Q: The target is autophagy-related protein 8h from Arabidopsis thaliana.

Target sequence: MGIVVKSFKDQFSSDERLKESNNIIAKYPDRIPVIIEKYSNADLPDMEKNKYLVPRDMTVGHFIHMLSKRMQLDPSKALFVFVHNTLPQTASRMDSLYNTFKEEDGFLYMCYSTEKTFG

Starting minibinder: SQEEFFEEIIRRVKENPSLYPYYLEALKGFLTKEEYERIKDLKDPEKRIEALEYILKRFKEAKEAGYNVILSEDEGELYLPGN

Backbone model:
């Protein structure tokens, strides 16, 4: 029996997640809480931590660039980041994504992949 | 590191108190509106440093809660005005 690595939703109840998101938003009102998880077996590094506090006015493109830098990706590798199975426009602000796609637990969920299409 | 970035800001404000309003505006996103209003007009050098140390504490609390904290895209090499 190995230890199964659980997603954020598998590790915490919806009540626990909502309590955390409410607390984080109250403490850091100019930021949004984002959960980022790797899509399936994408050929990309795992992140040590999947929770992010992101400035509201950061663009999606800047956020993806920051993620690429933190993962130390080879310049030849493409990084695609999805929200609800859709590639967001890179010029969109992170707070616009948050307001549109945040879940009832107060978090914005994204996933990353090497492929431009989800699925 | 991000902690080294905060510590350098504090060191610079100790050396040149006129930098406090500039750095406070860059870091106010770690404060509630009420907290910012309380400290934005501080004049006492010791109180200014305490305020910046409080902001560093708030940043560390987010990291301890398991978050990657994203600063502005200008984080990196610190700007050093004059010698």
């Amino acid at each position: 029996m190995g230890i199964v690595v659980k997603s954020f939703k598998d590790q915490f109840s919806s009540d626990e997640r909502l309590k955390e998101s409410n607390n984080i938003i109250a403490k850091y009102p100019d930021r949004i809480p984002v959960i980022i998880e790797k899509y399936s077996n994408a050929d990309l590094p795992d992140m040590e931590k999947n929770k992010y506090l992101v400035p509201r006015d950061m663009t999606v493109g800047h956020f993806i660039h920051m993620l690429s830098k933190r993962m130390q990706l080879d310049p030849s590798k493409a990084l695609f980041v999805f929200v609800h199975n859709t590639l967001p426009q890179t010029a969109s602000r992170m707070d616009s994504l948050y307001n549109t796609f945040k879940e009832e637990d107060g978090f914005l969920y994204m996933c990353y992949s090497t492929e431009k299409t989800f699925g | 590191s991000q902690e080294e970035f905060f510590e350098e800001i504090i060191r610079r404000v100790k050396e040149n108190p006129s930098l406090y309003p500039y750095y406070l505006e860059a870091l106010k996103g770690f404060l509630t509106k009420e907290e910012y209003e309380r400290i934005k007009d501080l004049k006492d050098p010791e109180k200014r440093i305490e305020a910046l140390e409080y902001i560093l504490k708030r940043f560390k609390e987010a990291k301890e809660a398991g978050y990657n904290v994203i600063l502005s895209e200008d984080e990196g090499e610190l700007y050093l005005p004059g010698n």

A: All structures and binding outcomes here are a model's predictions, not measurements.

Q: The first round changes the binder's Thr32 to Ser and Lys47 to Glu. Thr32 grazes the target's Ala26 and Pro29, while Lys47 has no lasting contact. What happens?

A: Predicted binding is about the same, so the starting design remains the template, the best design so far and the basis for the next round. Ser32 just reaches target Pro29 and Glu47 finds no partner, so neither substitution seems to disturb much.

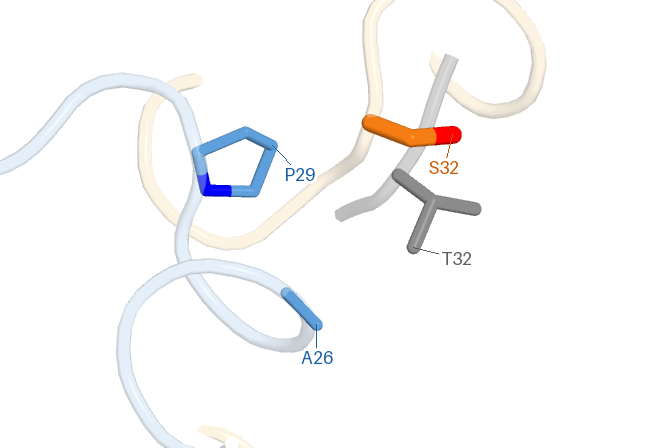
Thr32 to Ser near target Ala26 and Pro29, with the old side chain gray, the new one orange and target residues blue. Dashes in these pictures mark polar contacts in a single prediction; a bond that most other predictions lack is treated as absent in the text.

Q: What about Gly66 to Asp, Asn68 to Leu and Val69 to Ile? In this binder loop, Gly66 skims target Lys49 and Lys51. Asn68 hydrogen-bonds to the target backbone at Lys49, Lys51 and Leu53 and rests on Tyr52, while Val69's backbone bonds to target Arg70.

A: They bring a large predicted loss. Asp66 forms a salt bridge with target Lys49, Leu68 keeps the backbone pairing, and Ile69 trades target Arg70 for Arg31 and Leu53. Glycine allows backbone angles that other residues resist, so replacing it may strain the loop, but no substitution is isolated.

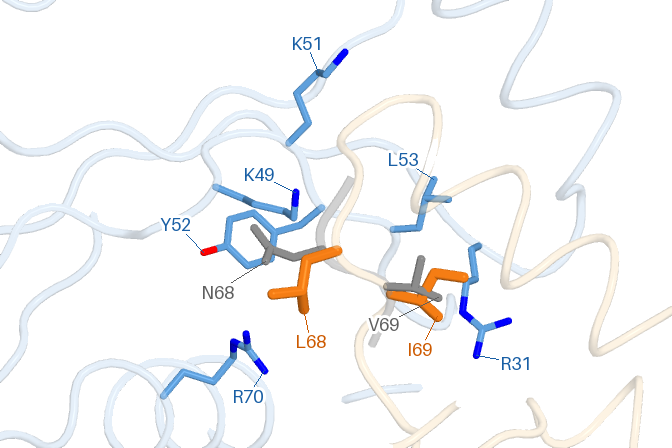
Asn68 to Leu and Val69 to Ile, with target Arg31, Tyr52, Leu53 and Arg70.

Q: Next come Ile70 to Trp and Leu71 to Lys. Ile70 nestles among target Tyr52, Leu53, Val54, Pro55, Met58 and Met66, and Leu71 brushes the edge of that pocket.

A: The design is far less likely to bind, by the model, and cannot be placed reliably on the target. Tryptophan may be too bulky for this hydrophobic pocket, or lysine may be unwelcome near target Arg31.

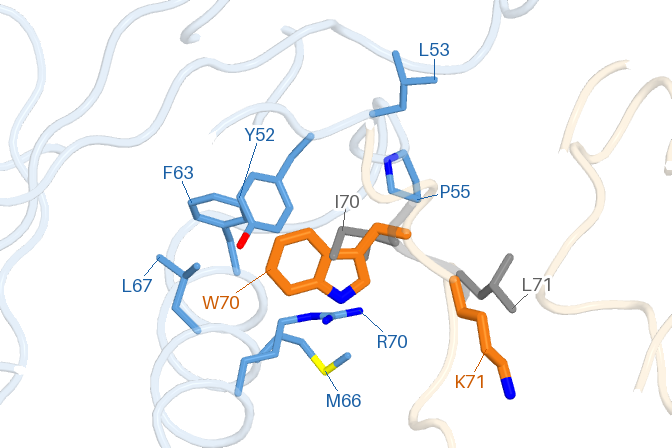
Ile70 to Trp and Leu71 to Lys, with target Tyr52, Leu53, Pro55, Phe63 and Met66.

Q: And Ile70 to Val in that pocket, with Phe30 to Asp? Phe30, in the binder's second helix, lies against target Tyr28 and Arg31.

A: The modelled interaction hardly changes, and the template stays. Val70 keeps isoleucine's contacts, suggesting that a slightly smaller branched side chain suffices. Asp30 only grazes target Arg31, so the aromatic ring appears dispensable.

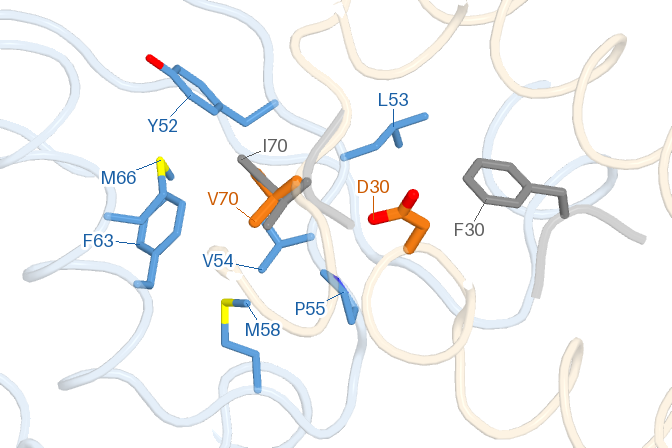
Ile70 to Val and Phe30 to Asp, with target Tyr52, Val54, Pro55 and Met66.

Q: How do Gly29 to Arg and Glu73 to Leu fare? Gly29 lightly touches target Tyr28, Asp30 and Arg31, and Glu73, in the fifth helix, just reaches target His62.

A: Predicted binding is stronger, and both enter the template. The new residues' contacts do not explain why: Arg29 has no steady partner and Leu73 merely brushes target Met66. The effect may be indirect, since binder Thr32 now engages target Asp30 and Arg31 while binder Phe30 loses its packing.

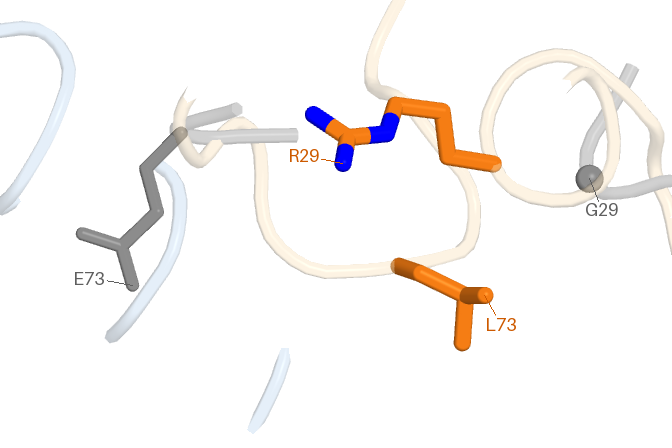
Gly29 to Arg and Glu73 to Leu, with the old binder laid onto the new pose.

Q: What follows from Glu25 to Lys and Arg58 to Lys? Glu25 makes no regular contact. Arg58, in the fourth helix, hydrogen-bonds to target Lys27 and Tyr28 and leans on that tyrosine.

A: Predicted binding holds level, and neither is kept. Lys58 reproduces arginine's contacts, probably because both offer a long hydrocarbon stem with a hydrogen-bond donor at the tip.

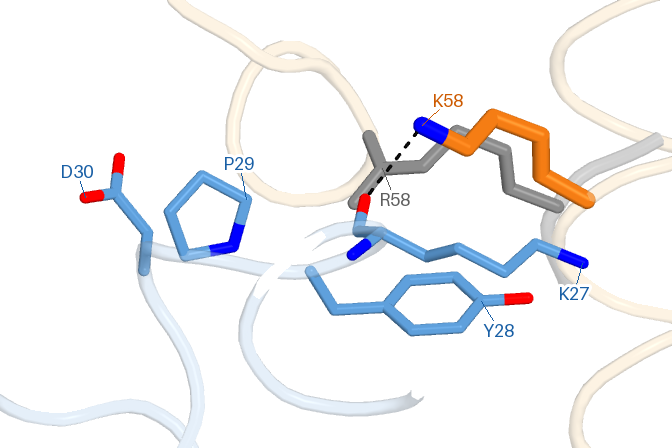
Arg58 to Lys beside target Lys27, Tyr28, Pro29 and Asp30.

Q: Suppose the substitutions are Arg29 to Gly and Pro81 to Lys. Neither old residue touches the target consistently.

A: There is a slight predicted loss. Lys81 finds no partner, while binder Thr32 lets go of target Asp30 and Arg31 and binder Phe30 regains its packing. This return toward the starting arrangement may account for the dip.

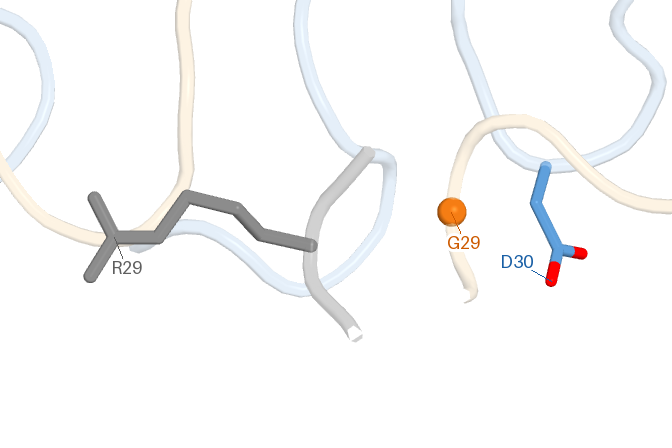
Arg29 to Gly near target Asp30, with the old binder laid onto the new pose.

Q: What if Arg29 to Gly comes with Ala65 to Lys? Ala65 ends the fourth helix, its backbone hydrogen-bonded to target Lys51.

A: The modelled interaction gets weaker. Lys65 keeps that bond, but binder Thr32 again leaves target Asp30 and Arg31, and binder Arg58 sits close to the like charge of target Lys27. Extra positive charge near the target's lysines could contribute.

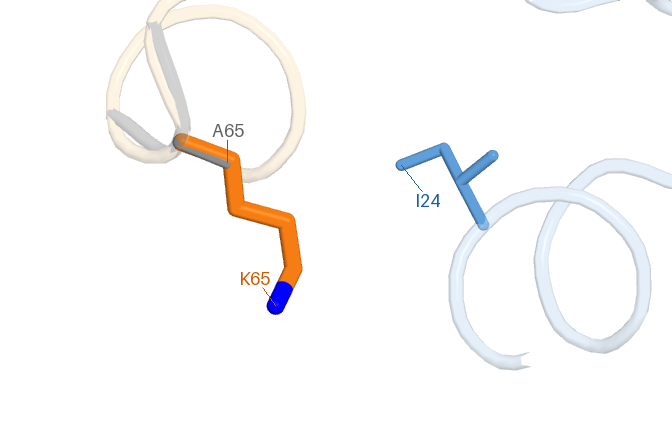
Ala65 to Lys near target Ile24.

Q: The next round makes Glu34 to Arg and Asn68 to Ile. Glu34 lies against the similarly charged target Asp30, and Asn68 pairs with the target strand at Lys51 and Leu53.

A: No real predicted gain or loss results, so the template stands. Arg34 turns a repulsion into a salt bridge, perhaps worth little on an exposed surface. Ile68 retains the strand pairing and lies against target Lys49, Tyr52 and Arg70, suggesting that the backbone matters more here than asparagine's amide.

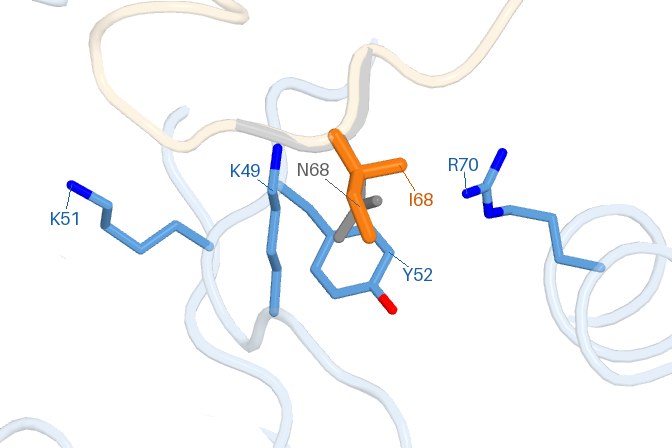
Asn68 to Ile among target Lys49, Lys51, Tyr52 and Arg70.

Q: How about Ala65 to Lys, Asn68 to Asp and Val69 to Ile? Between them, the old residues' backbones bond to target Lys51, Leu53 and Arg70.

A: By the model, this design is less likely to bind. Asp68 gains a salt bridge to target Arg70, but Ile69 loses the backbone bond to it, and Lys65 approaches the positive target Lys27. Either drawback could outweigh the new charge pair.

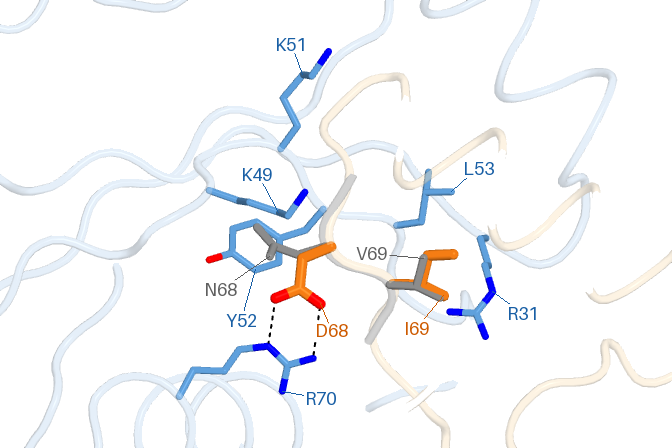
Asn68 to Asp and Val69 to Ile, with target Arg31, Tyr52, Leu53 and Arg70.

Q: And Asn68 to Asp alongside Arg29 to Gly and Glu64 to Lys? Of these, only the strand-pairing Asn68 has steady target contacts.

A: Predicted binding is essentially unchanged, and nothing carries forward. Asp68 again keeps the pairing and bridges to target Arg70. That points toward Lys65 or Ile69 as the previous round's problem, although Asp68 could be masking a cost of Gly29 here.

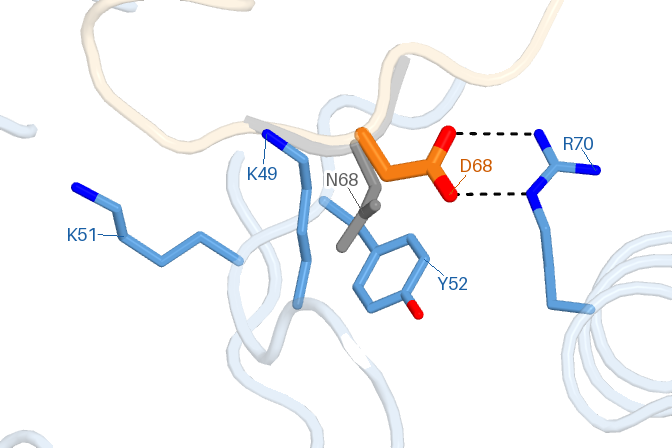
Asn68 to Asp among target Lys49, Lys51, Tyr52 and Arg70.

Q: What do Glu46 to Lys and Asp74 to Glu do? Glu46 has no stable target partner, while Asp74, in the fifth helix, forms a salt bridge with target Lys69.

A: They give a slight predicted gain and join the template. Glu74 keeps the bridge, hydrogen-bonds to target His65 and rests against both residues. Its extra methylene plausibly supplies the reach, though the contact-free Lys46 changes at the same time.

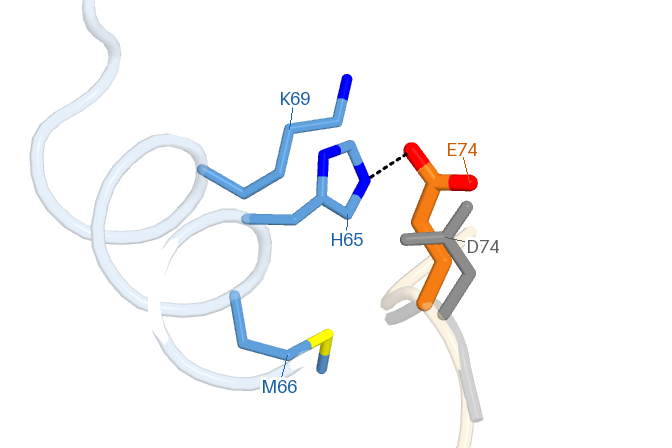
Asp74 to Glu beside target His65, Met66 and Lys69.

Q: Then come Lys46 to Glu, Glu53 to Lys and Arg58 to Lys, all in the fourth helix. Only Arg58 engages the target, at Lys27 and Tyr28.

A: The modelled interaction gets slightly stronger, making this the template. Lys58 holds the same partners, and Glu46 and Lys53 have none, so the contacts leave the gain unexplained. Lys46 does seem unnecessary for the previous gain.

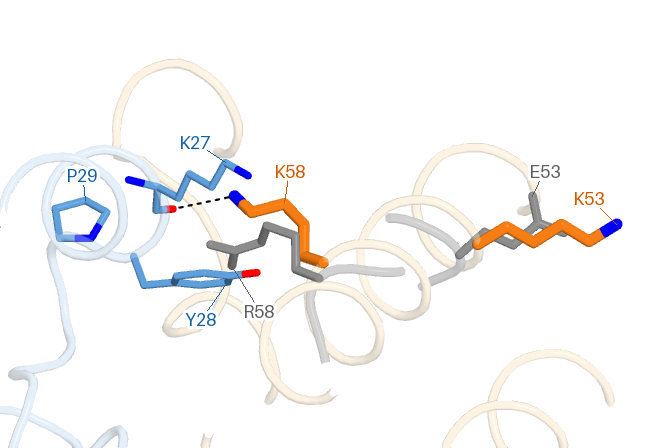
Arg58 to Lys and Glu53 to Lys, with target Lys27, Tyr28 and Pro29.

Q: What of Glu15 to Lys, Arg29 to Gly and Glu64 to Lys? The glutamates lack steady contacts, but in this template Arg29 touches target Asp30, bonds through its backbone to Arg31 and forms a salt bridge with Asp57.

A: Predicted binding is weaker. Gly29 only skims the target, and neither lysine finds a partner. Losing arginine's contacts with the two aspartates is a likely cause, though it is not tested alone.

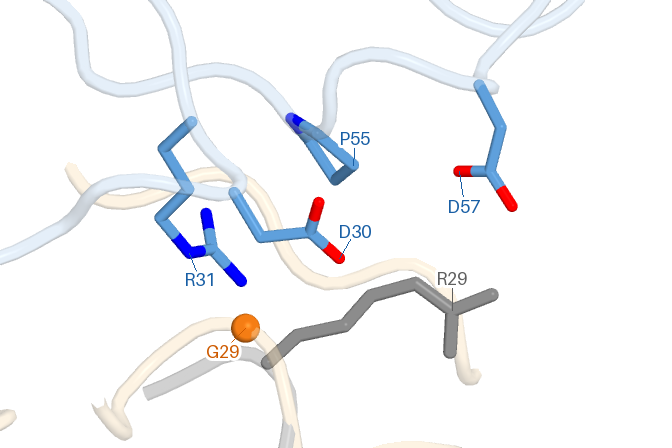
Arg29 to Gly near target Asp30, Arg31, Pro55 and Asp57.

Q: How does the model treat Ala65 to Asp, Gly66 to Glu and Leu71 to Asp? Ala65 bonds to target Lys51, Gly66 grazes target Lys49 and Lys51, and Leu71 brushes target Arg31, Pro55, Met58 and Met66.

A: The predicted loss is large, with no trustworthy bound structure to inspect. Acids might seem suited to those lysines, but replacing glycine may distort the loop, and aspartate is a poor match for the pocket's largely nonpolar rim.

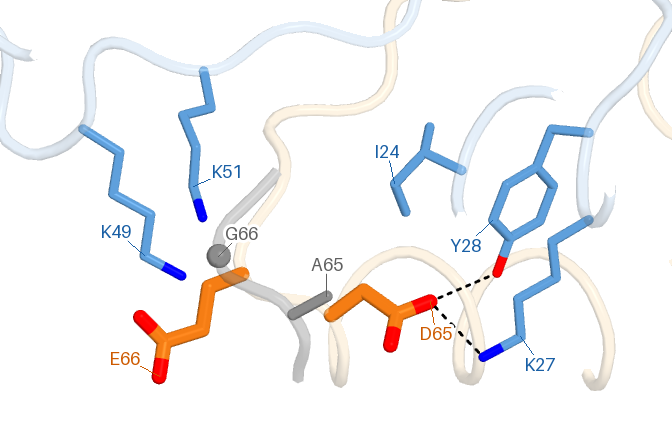
Ala65 to Asp and Gly66 to Glu, with target Ile24, Lys27, Tyr28, Lys49 and Lys51.

Q: And Lys58 to Trp with Val69 to Gln? Lys58 bonds to target Lys27 and Tyr28, and Val69's backbone to target Arg70.

A: The modelled interaction gets much weaker. Trp58 lies against both target residues but loses the bond to Lys27, while Gln69 keeps its bond and adds contact with target Leu53. Binder Arg29 loses target Asp30 and Asp57, so the added bulk may shift the binder's helices.

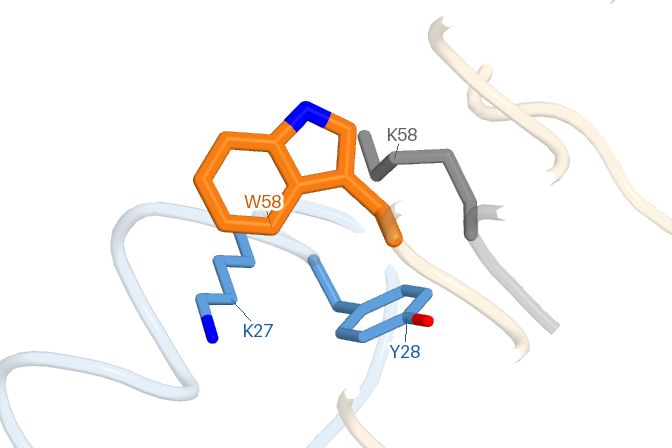
Lys58 to Trp beside target Lys27 and Tyr28.

Q: What about Lys58 to Leu at that same site, with Gln2 to Glu? Gln2, in the first helix, just reaches target Arg70.

A: Predicted binding stays about level, and the template is retained. Glu2 has no steady contact, and Leu58 rests on target Lys27 and Tyr28. It too lacks the bond to Lys27, so tryptophan's size or Gln69 more plausibly explains the previous loss.

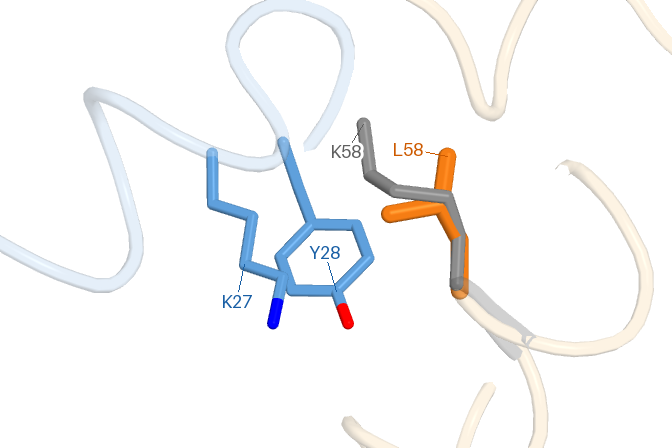
Lys58 to Leu beside target Lys27 and Tyr28.

Q: Which design comes out best overall?

A: The template from round thirteen, whose predicted binding is far stronger than the starting design's, with a confidently modelled interface. It carries Gly29 to Arg, Glu53 to Lys, Arg58 to Lys, Glu73 to Leu and Asp74 to Glu.

Its sequence: SQEEFFEEIIRRVKENPSLYPYYLEALKRFLTKEEYERIKDLKDPEKRIEALKYILKKFKEAKEAGYNVILSLEEGELYLPGN

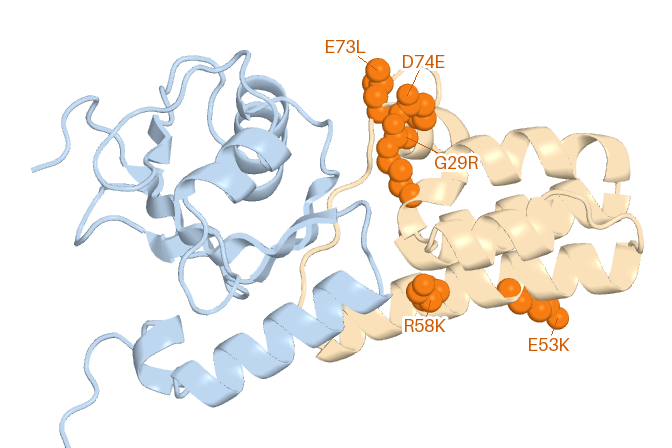
The final complex, with the target pale blue, the binder pale orange and side chains that differ from the start as orange spheres.

Q: So what does this target want from a binder?

A: The predictions favor a loop that pairs its backbone with target Lys51 and Leu53 and fills two hydrophobic sites. Binder Tyr67, never varied, sits among target Ile24, Leu53 and Phe107 and hydrogen-bonds to Glu20. Binder position 70 suits isoleucine or valine, against target Tyr52, Val54 and Pro55. Between them, position 68 can accept asparagine, isoleucine or aspartate with the pairing intact.

Around that core, the model accepts arginine, lysine or leucine at binder position 58, against target Tyr28. It favors designs with Arg29 near target Asp30 and Asp57, along with Leu73 and Glu74, although each arrives with another substitution.

The predictions also favor keeping binder Ala65, Gly66, Val69 and Leu71, since every round altering one of them brings a loss. They argue against charges at 65, 66 and 71 and tryptophan at 58 or 70, all seen only in combinations. A new salt bridge is no guarantee of a predicted gain, and the gains here all leave the central loop's sequence untouched.